Designing an antibody against a bacterial stress responsive protein

The target is a bacterial stress responsive protein: MLKHIVLWKIKNEFQGVPKYQLIQEFKEKLERLPELISDIIHLQVFVNFEGEGEQFCDICLFSIHADRDSLKRYDAHPEHQKVLSFAKNIVTERRVVDALS

The starting antibody Fv, numbered sequentially along each chain: VH: QVQLVQSGAEVVKPGASVKVSCKASGYDFTWYLMHWVRQAPGQGLEWIGSINAGDGKTNYAQKFQGRATLTVDTSISTAYMELSRLRSDDTAVYYCTRLDTLSGSSTLVWGKGTTVTVSS VL: DIVMTQTPLSLSVTPGQPASISCKSSQSLNEYSREYRLSWYLQKPGQSPQSLIYKLSNRVSGVPDRFSGSGSGTDFTLKISRVEAEDVGVYYCGQRVNKRITFGSGTKVEIK

Co-folded model of the target and the binder:
Amino acid sequence: MLKHIVLWKIKNEFQGVPKYQLIQEFKEKLERLPELISDIIHLQVFVNFEGEGEQFCDICLFSIHADRDSLKRYDAHPEHQKVLSFAKNIVTERRVVDALS
Amino acid sequence: QVQLVQSGAEVVKPGASVKVSCKASGYDFTWYLMHWVRQAPGQGLEWIGSINAGDGKTNYAQKFQGRATLTVDTSISTAYMELSRLRSDDTAVYYCTRLDTLSGSSTLVWGKGTTVTVSS
Amino acid sequence: DIVMTQTPLSLSVTPGQPASISCKSSQSLNEYSREYRLSWYLQKPGQSPQSLIYKLSNRVSGVPDRFSGSGSGTDFTLKISRVEAEDVGVYYCGQRVNKRITFGSGTKVEIK
Repeated sequence: MLKHIVLWKIKNEFQGVPKYQLIQEFKEKLERLPELISDIIHLQVFVNFEGEGEQFCDICLFSIHADRDSLKRYDAHPEHQKVLSFAKNIVTERRVVDALS
Repeated sequence: QVQLVQSGAEVVKPGASVKVSCKASGYDFTWYLMHWVRQAPGQGLEWIGSINAGDGKTNYAQKFQGRATLTVDTSISTAYMELSRLRSDDTAVYYCTRLDTLSGSSTLVWGKGTTVTVSS
Repeated sequence: DIVMTQTPLSLSVTPGQPASISCKSSQSLNEYSREYRLSWYLQKPGQSPQSLIYKLSNRVSGVPDRFSGSGSGTDFTLKISRVEAEDVGVYYCGQRVNKRITFGSGTKVEIK
């Protein structure tokens, strides 16, 4: 199985919407994906609890896919692309780990 | 706050069709599936189908394939369920329901239901 | 399609006593199905169904800790450690797979 881990930093504000609300909206949009995309075996979203400073990210996605081809179908899926379009407006940093195990 | 407001009770004759509406508010309507579930008097919950409010794609339970039609009107954030060729055993409360986003859960937010009575 | 078989169909419980409801799926679920797929609902008399448990064992906010969900493979259980008058209603298990939902037949819980 392929494990997909993504960490993001989020803007402090976008079009009058404060950071905490941007994070909540992003979390909700990510959490709907398992209902829509069959290539997701597992999906979980974590939000930064209390960490402050440059070493901390704001939100994390952990997902599990069957293999590399399944992850590619997930990446290209229209519902995932919809989330990417939303994320482009609010993300300032993105880091990824893909692991086989 | 997510709200699902359903249309009022219907009394229809056998062989006719019925169309139930579900007006959604408090969330991004085109981002979610809308599910339809019915419950005949004294019976359990029965899934009818789902529609993706963003692209209109549908999935139906085999029992309802060919009789149920799910649609959306995104300009008014409303989902519709139409059931044709009604029989007396289609008498039920019809619910719309939507995925709750708690931790990627399969929990649901439910409308209050629309009673459809098929009477000769 | 997956079939969810629920037993018993009804329970009469003395207040304060435990209750246990079984739900069995027609197909084995993999180890990750509990993260997406199995929920428990309560329908109180005259009301719409409401969610109790999601992802096998997670209580919805506000649900008392006397409710617990468990299981694996094809066998799932909802337990109520001490049944109270407010717990009366019909309990359903439900599974969501690939844009579809399958419900169990329901278990009516009454106070005797």

Nothing here is measured in a lab: the structures and the effect of every change are computed predictions.

1. Problem: What happens with T to H at position 101 of VH, together with E to N at position 35 of VL? Solution: The predicted effect is negative. In the starting design, VH T101 in CDR-H3 grazes target K27, E28 and E31, while VL E35 in CDR-L1 rests against target H42. The variant has no reliable binding pose, so neither substitution can be singled out. The starting design remains the running best.

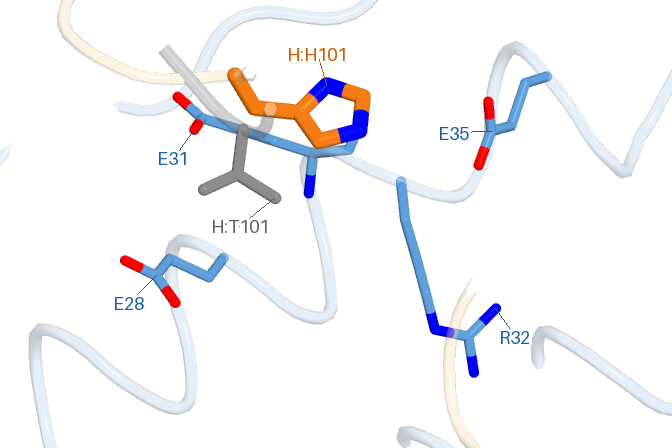
VH T to H at position 101 near target E28, E31, R32 and E35, with the old side chain gray, the new one orange and target residues blue. Dashes in these pictures mark polar contacts in a single prediction; the text counts only contacts that most of the models share.

2. Problem: What does Y to S at position 32 of VH do? Solution: It has a strongly negative predicted effect. This CDR-H1 tyrosine lies against target R32, and with serine the model finds no dependable pose. An aromatic ring offers arginine a broad surface, which serine is probably too small to replace.

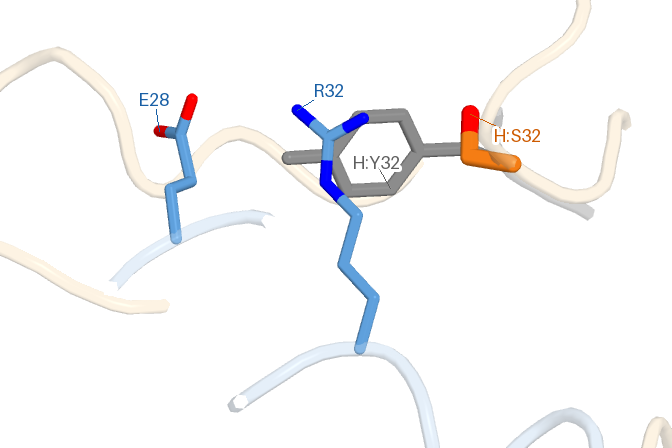
VH Y to S at position 32, with target E28 and R32.

3. Problem: How does VL take E to K at position 35 and Y to D at position 36? Solution: The prediction is strongly negative. VL E35 touches target H42, whereas VL Y36 has no lasting contact. Reversing the charge beside that histidine may be unfavorable, but the variant's placement is uncertain and either substitution could be responsible.

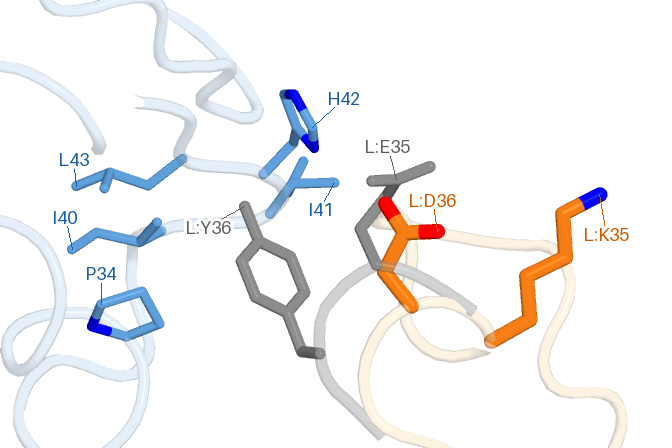
VL E to K at position 35 and Y to D at position 36, overlaid on the earlier pose near target I41, H42 and L43.

4. Problem: What about Y to F at position 36 of VL alone? Solution: Here the predicted effect is large and negative. Only a hydroxyl is removed, from a residue without a stable target contact, yet no trustworthy pose remains. The contacts do not explain this, though the loop may favor a polar group here.

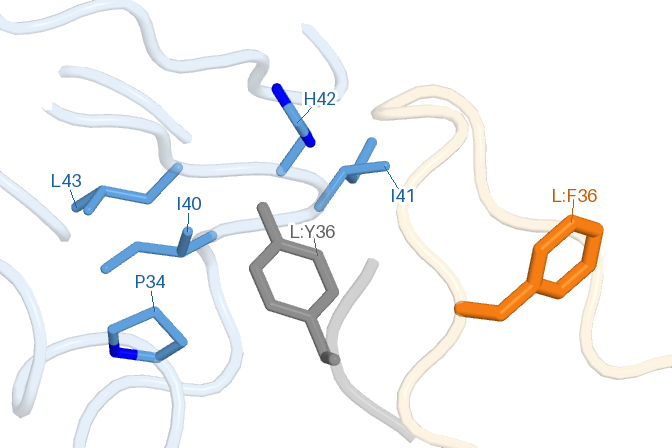
VL Y to F at position 36, overlaid on the earlier pose near target P34, I41 and H42.

5. Problem: What follows from G to V at position 54, L to Y at position 99 and T to G at position 101, all in VH? Solution: Together they have a strongly negative predicted effect. VH L99 sits against target R32 and E35, VH G54 brushes target K82, and VH T101 skims target K27, E28 and E31. The larger valine or tyrosine might crowd the interface, but there is no reliable pose in which to check.

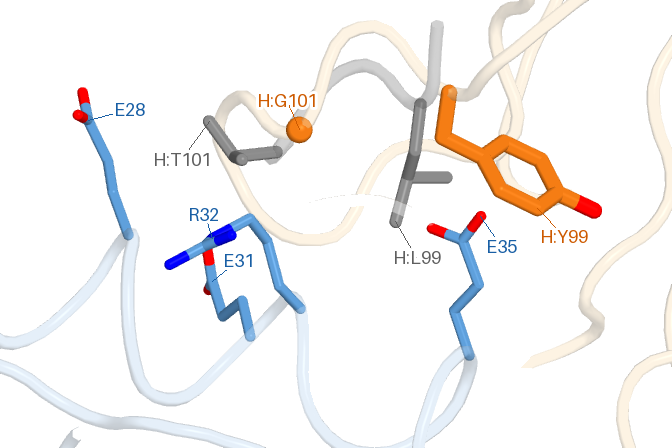
VH L to Y at position 99 and T to G at position 101, with target E31, R32 and E35.

6. Problem: How does a variant fare with S to D at position 103 of VH, plus Y to F at position 32 and R to Q at position 37 of VL? Solution: Its predicted effect is sharply negative. In the running best, VL Y32 lies against target M1 and I41, while VH S103 and VL R37 only graze target K27 and I40, respectively. The variant adds an acid and removes a hydroxyl and a positive charge. Its pose is too uncertain to show which matters.

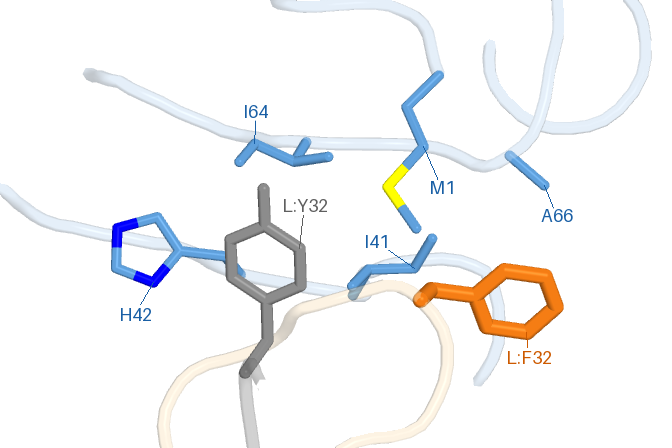
VL Y to F at position 32, overlaid on the earlier pose near target M1, I41 and A66.

7. Problem: What comes of Y to N at position 32 and L to Y at position 33 of VH? Solution: The predicted effect is strongly negative. The pair takes away the ring beside target R32 and enlarges the leucine that touches target E35 and L36, leaving no convincing pose. This fits a need for VH Y32, although the second substitution may also contribute.

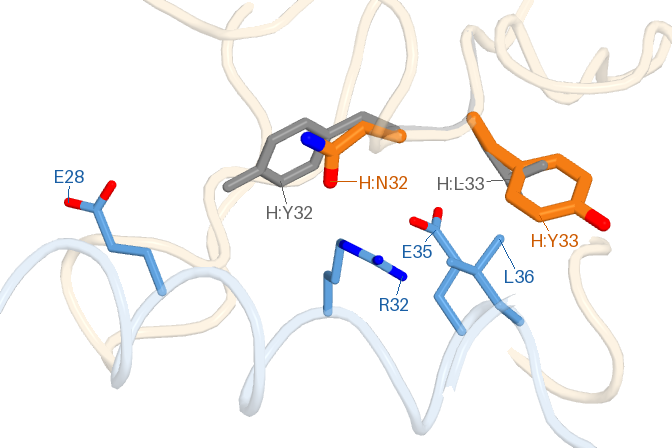
VH Y to N at position 32 and L to Y at position 33, overlaid on the earlier pose near target R32, E35 and L36.

8. Problem: What is the effect of L to Y at position 33 and S to Y at position 103 of VH, with Y to W at position 32 of VL? Solution: A large negative effect is predicted. All three side chains grow: VH 33 beside target E35 and L36, VH 103 near target K27, and VL 32 against target M1 and I41. Crowding is plausible, but the model cannot place the variant with confidence.

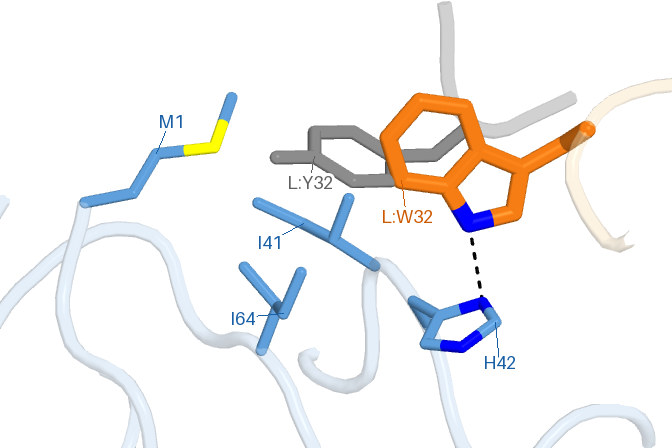
VL Y to W at position 32, with target M1, I41, H42 and I64.

9. Problem: What happens with K to D at position 57 of VH, plus R to Y at position 34 and Y to D at position 36 of VL? Solution: The predicted effect is positive, and this variant becomes the running best. None of the old residues has a stable target contact, nor do the new VH D57 and VL Y34. VL D36, however, rests against target H42 and hydrogen bonds to it and to the backbone of target L43, as suits a small acceptor. VL R37 gains a hydrogen bond to the backbone of target I41, and VL K99 a backbone-to-backbone one with target E35. VL D36 also appears in variant 3, so its value may depend on its neighbors, and credit stays with the trio.

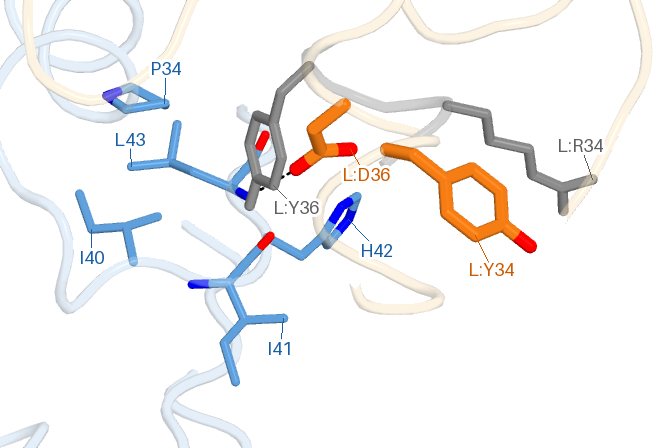
VL R to Y at position 34 and Y to D at position 36, with target I41, H42 and L43.

10. Problem: What does S to G at position 103 of VH do? Solution: The prediction is positive, giving a new running best. Neither residue holds a contact with the target, and the gains appear in CDR-L1. VL Y32 meets target A66, VL Y34 hydrogen bonds to the backbone of target S38, and VL R37 leans on target P34. Glycine's flexibility may let CDR-H3 relax and the antibody settle differently.

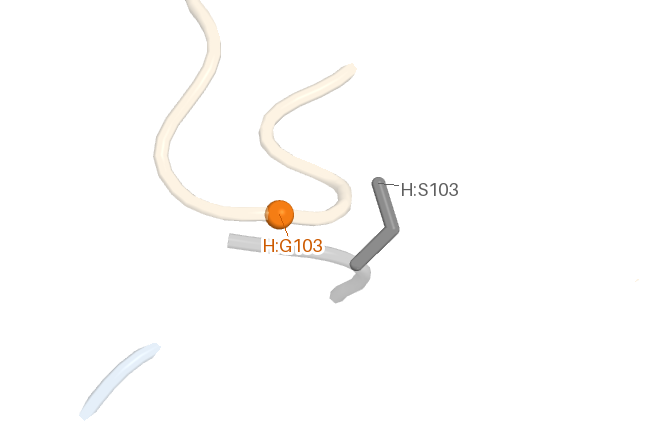
VH S to G at position 103, with no target residue close enough to draw.

11. Problem: How does Y to P at position 32 of VH fare? Solution: The effect is predicted to be strongly negative. The tyrosine's contact with target R32 gives way to a variant with no dependable pose. Proline constrains the backbone, but the simplest inference is what it shares with serine and asparagine: no aromatic ring.

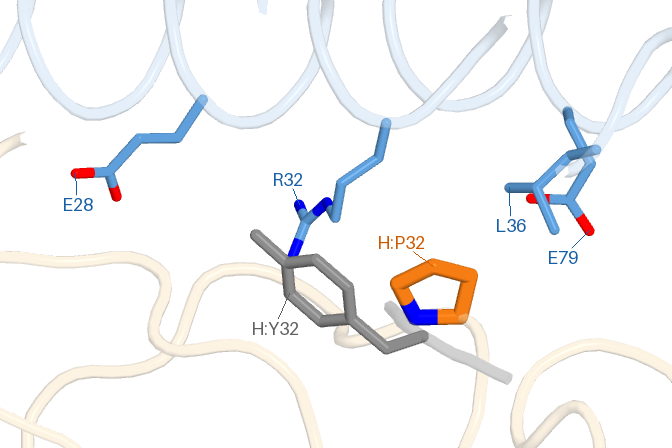
VH Y to P at position 32, with target E28, R32, L36 and E79.

12. Problem: What follows from E to P at position 31 and S to K at position 33 of VL? Solution: The pair has a positive predicted effect and joins the running best. Neither position holds a target contact before or after. Nearby VL Y34 trades its bond to target S38 for packing against target I41, H42 and I64, a largely nonpolar patch that suits a ring. VL D36 loses its hydrogen bond to target H42, and VL R37 leaves target P34. The substitutions probably reshape CDR-L1, with the new packing outweighing those losses.

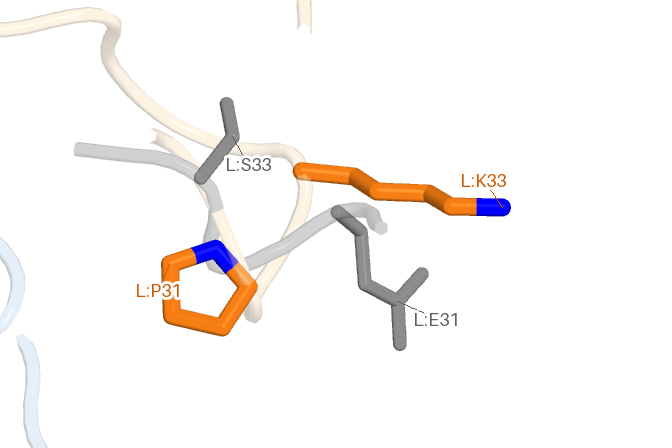
VL E to P at position 31 and S to K at position 33, with the old binder overlaid on the new pose and no target residue close enough to draw.

13. Problem: What about G to L at position 104 of VH? Solution: The predicted effect is strongly negative. Like glycine, leucine only skims target K27 and E31, so its bulk adds little. VL Y32 picks up target M1, but VH L99 loses its packing on target R32 and VH T101 its hydrogen bond to target E31. CDR-H3 may need glycine here to hold its shape.

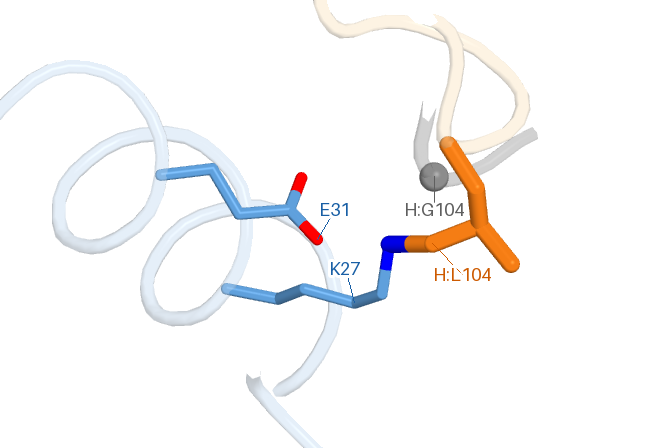
VH G to L at position 104, with target K27 and E31.

14. Problem: What comes of W to D at position 31 and L to P at position 99 of VH, with R to L at position 37 of VL? Solution: The predicted effect is negative. VH W31 spans target K29, R32, K82, V83 and F86. Aspartate forms salt bridges with the three basic residues and keeps the packing and backbone hydrogen bond with target R32, but gives up target V83 and F86. VH P99 retains target E35 without R32, and VL L37 loses the arginine's hydrogen bonds to the backbone of target I40 and I41. Elsewhere, CDR-H3 contacts rearrange and VH L33 leaves target E35. The salt bridges apparently cannot repay the combined losses.

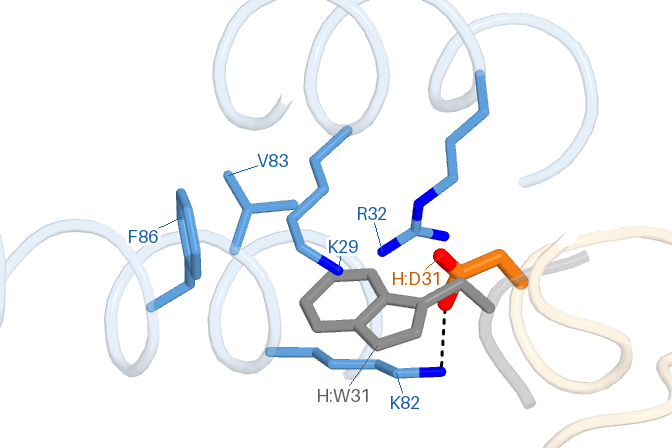
VH W to D at position 31, with target K29, R32, K82, V83 and F86.

15. Problem: What does R to Q at position 96 of VL do? Solution: Its predicted effect is positive, making this the running best. The CDR-L3 arginine has a salt bridge with target E35, whereas glutamine makes no lasting contact. VH L99 also loses target R32. In exchange, VH T101 shifts its hydrogen bond to the backbone of target E31, VH G103 bonds to that glutamate through its own backbone, and VH L102 meets target E28. The shorter, neutral side chain may give CDR-H3 room to settle along the helix.

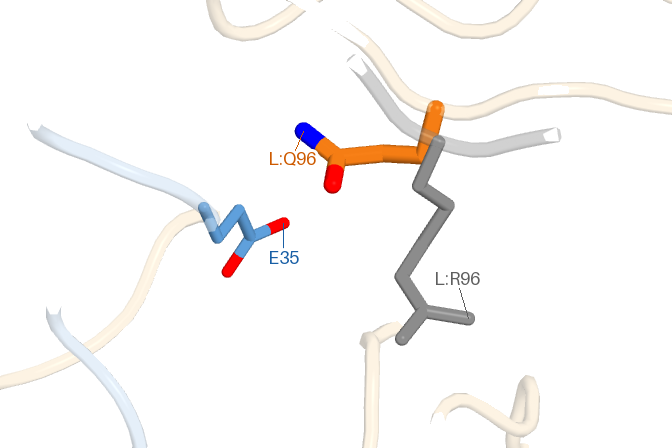
VL R to Q at position 96, with target E35.

16. Problem: What happens with L to F at position 33 of VH, plus Y to R at position 34 and N to H at position 98 of VL? Solution: The prediction is strongly negative, with no reliable pose. VH L33 touches target E35 and L36, VL N98 grazes target S38, and VL Y34 covers target M1, I41, H42 and I64. A charged arginine likely suits that patch poorly, and phenylalanine may crowd the leucine's site, but neither is tested alone.

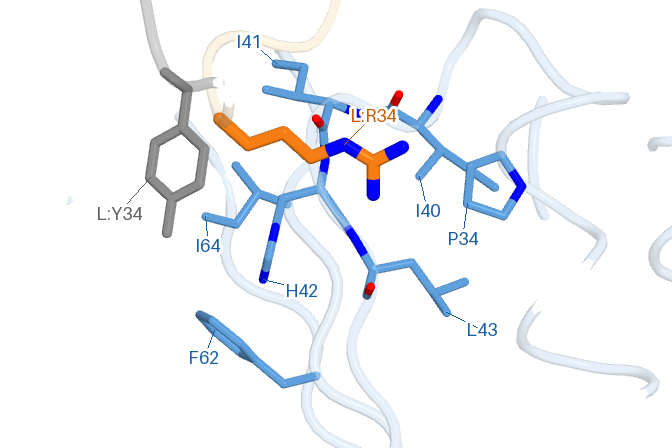
VL Y to R at position 34, overlaid on the earlier pose near target I41, H42, F62 and I64.

The best design overall is variant 15, which carries the substitutions of variants 9, 10 and 12 as well as its own. It has a confidently predicted interface and a large predicted advantage over the start: VH: QVQLVQSGAEVVKPGASVKVSCKASGYDFTWYLMHWVRQAPGQGLEWIGSINAGDGDTNYAQKFQGRATLTVDTSISTAYMELSRLRSDDTAVYYCTRLDTLGGSSTLVWGKGTTVTVSS VL: DIVMTQTPLSLSVTPGQPASISCKSSQSLNPYKYEDRLSWYLQKPGQSPQSLIYKLSNRVSGVPDRFSGSGSGTDFTLKISRVEAEDVGVYYCGQQVNKRITFGSGTKVEIK

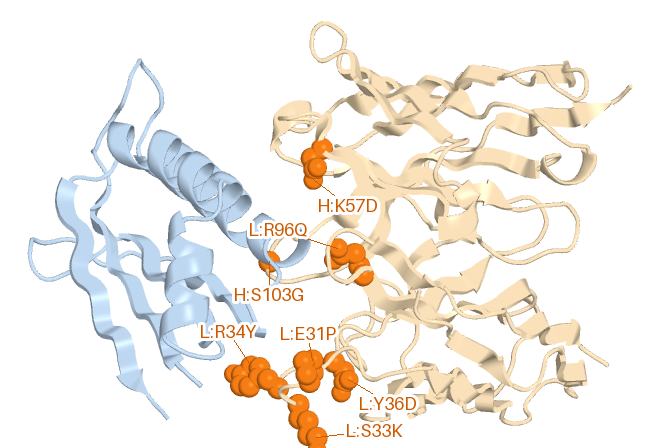
The final complex, with the target pale blue, the binder pale orange and side chains that differ from the start as orange spheres.

On the target's helices, the predictions favor aromatic packing: VH W31 across target K29, R32, K82 and V83, and VH Y32 against target R32. VH L33 supplies a medium-sized nonpolar side chain beside target E35 and L36. Around them, VH D28 pairs with target K29, and VH T30, H35 and N52 hydrogen bond to target K82, E35 and E79, respectively. CDR-H3 does best with glycines at VH 103 and 104 and a neutral glutamine at VL 96, lying along target E28 and E31.

On the strand side, the predictions favor tyrosines at VL 32 and 34 around target I41, an acceptor at VL 35 for target H42, and an arginine at VL 37 donating hydrogen bonds to the backbone of target I40 and I41. Most of these preferences rest on modelled contacts or grouped substitutions. Single substitutions give the clearest warnings: avoid losing the ring at VH 32, adding bulk at VH 104 or placing phenylalanine at VL 36. Larger rings at VH 33 are also suspect, and an extra salt bridge is no guarantee of better predicted binding.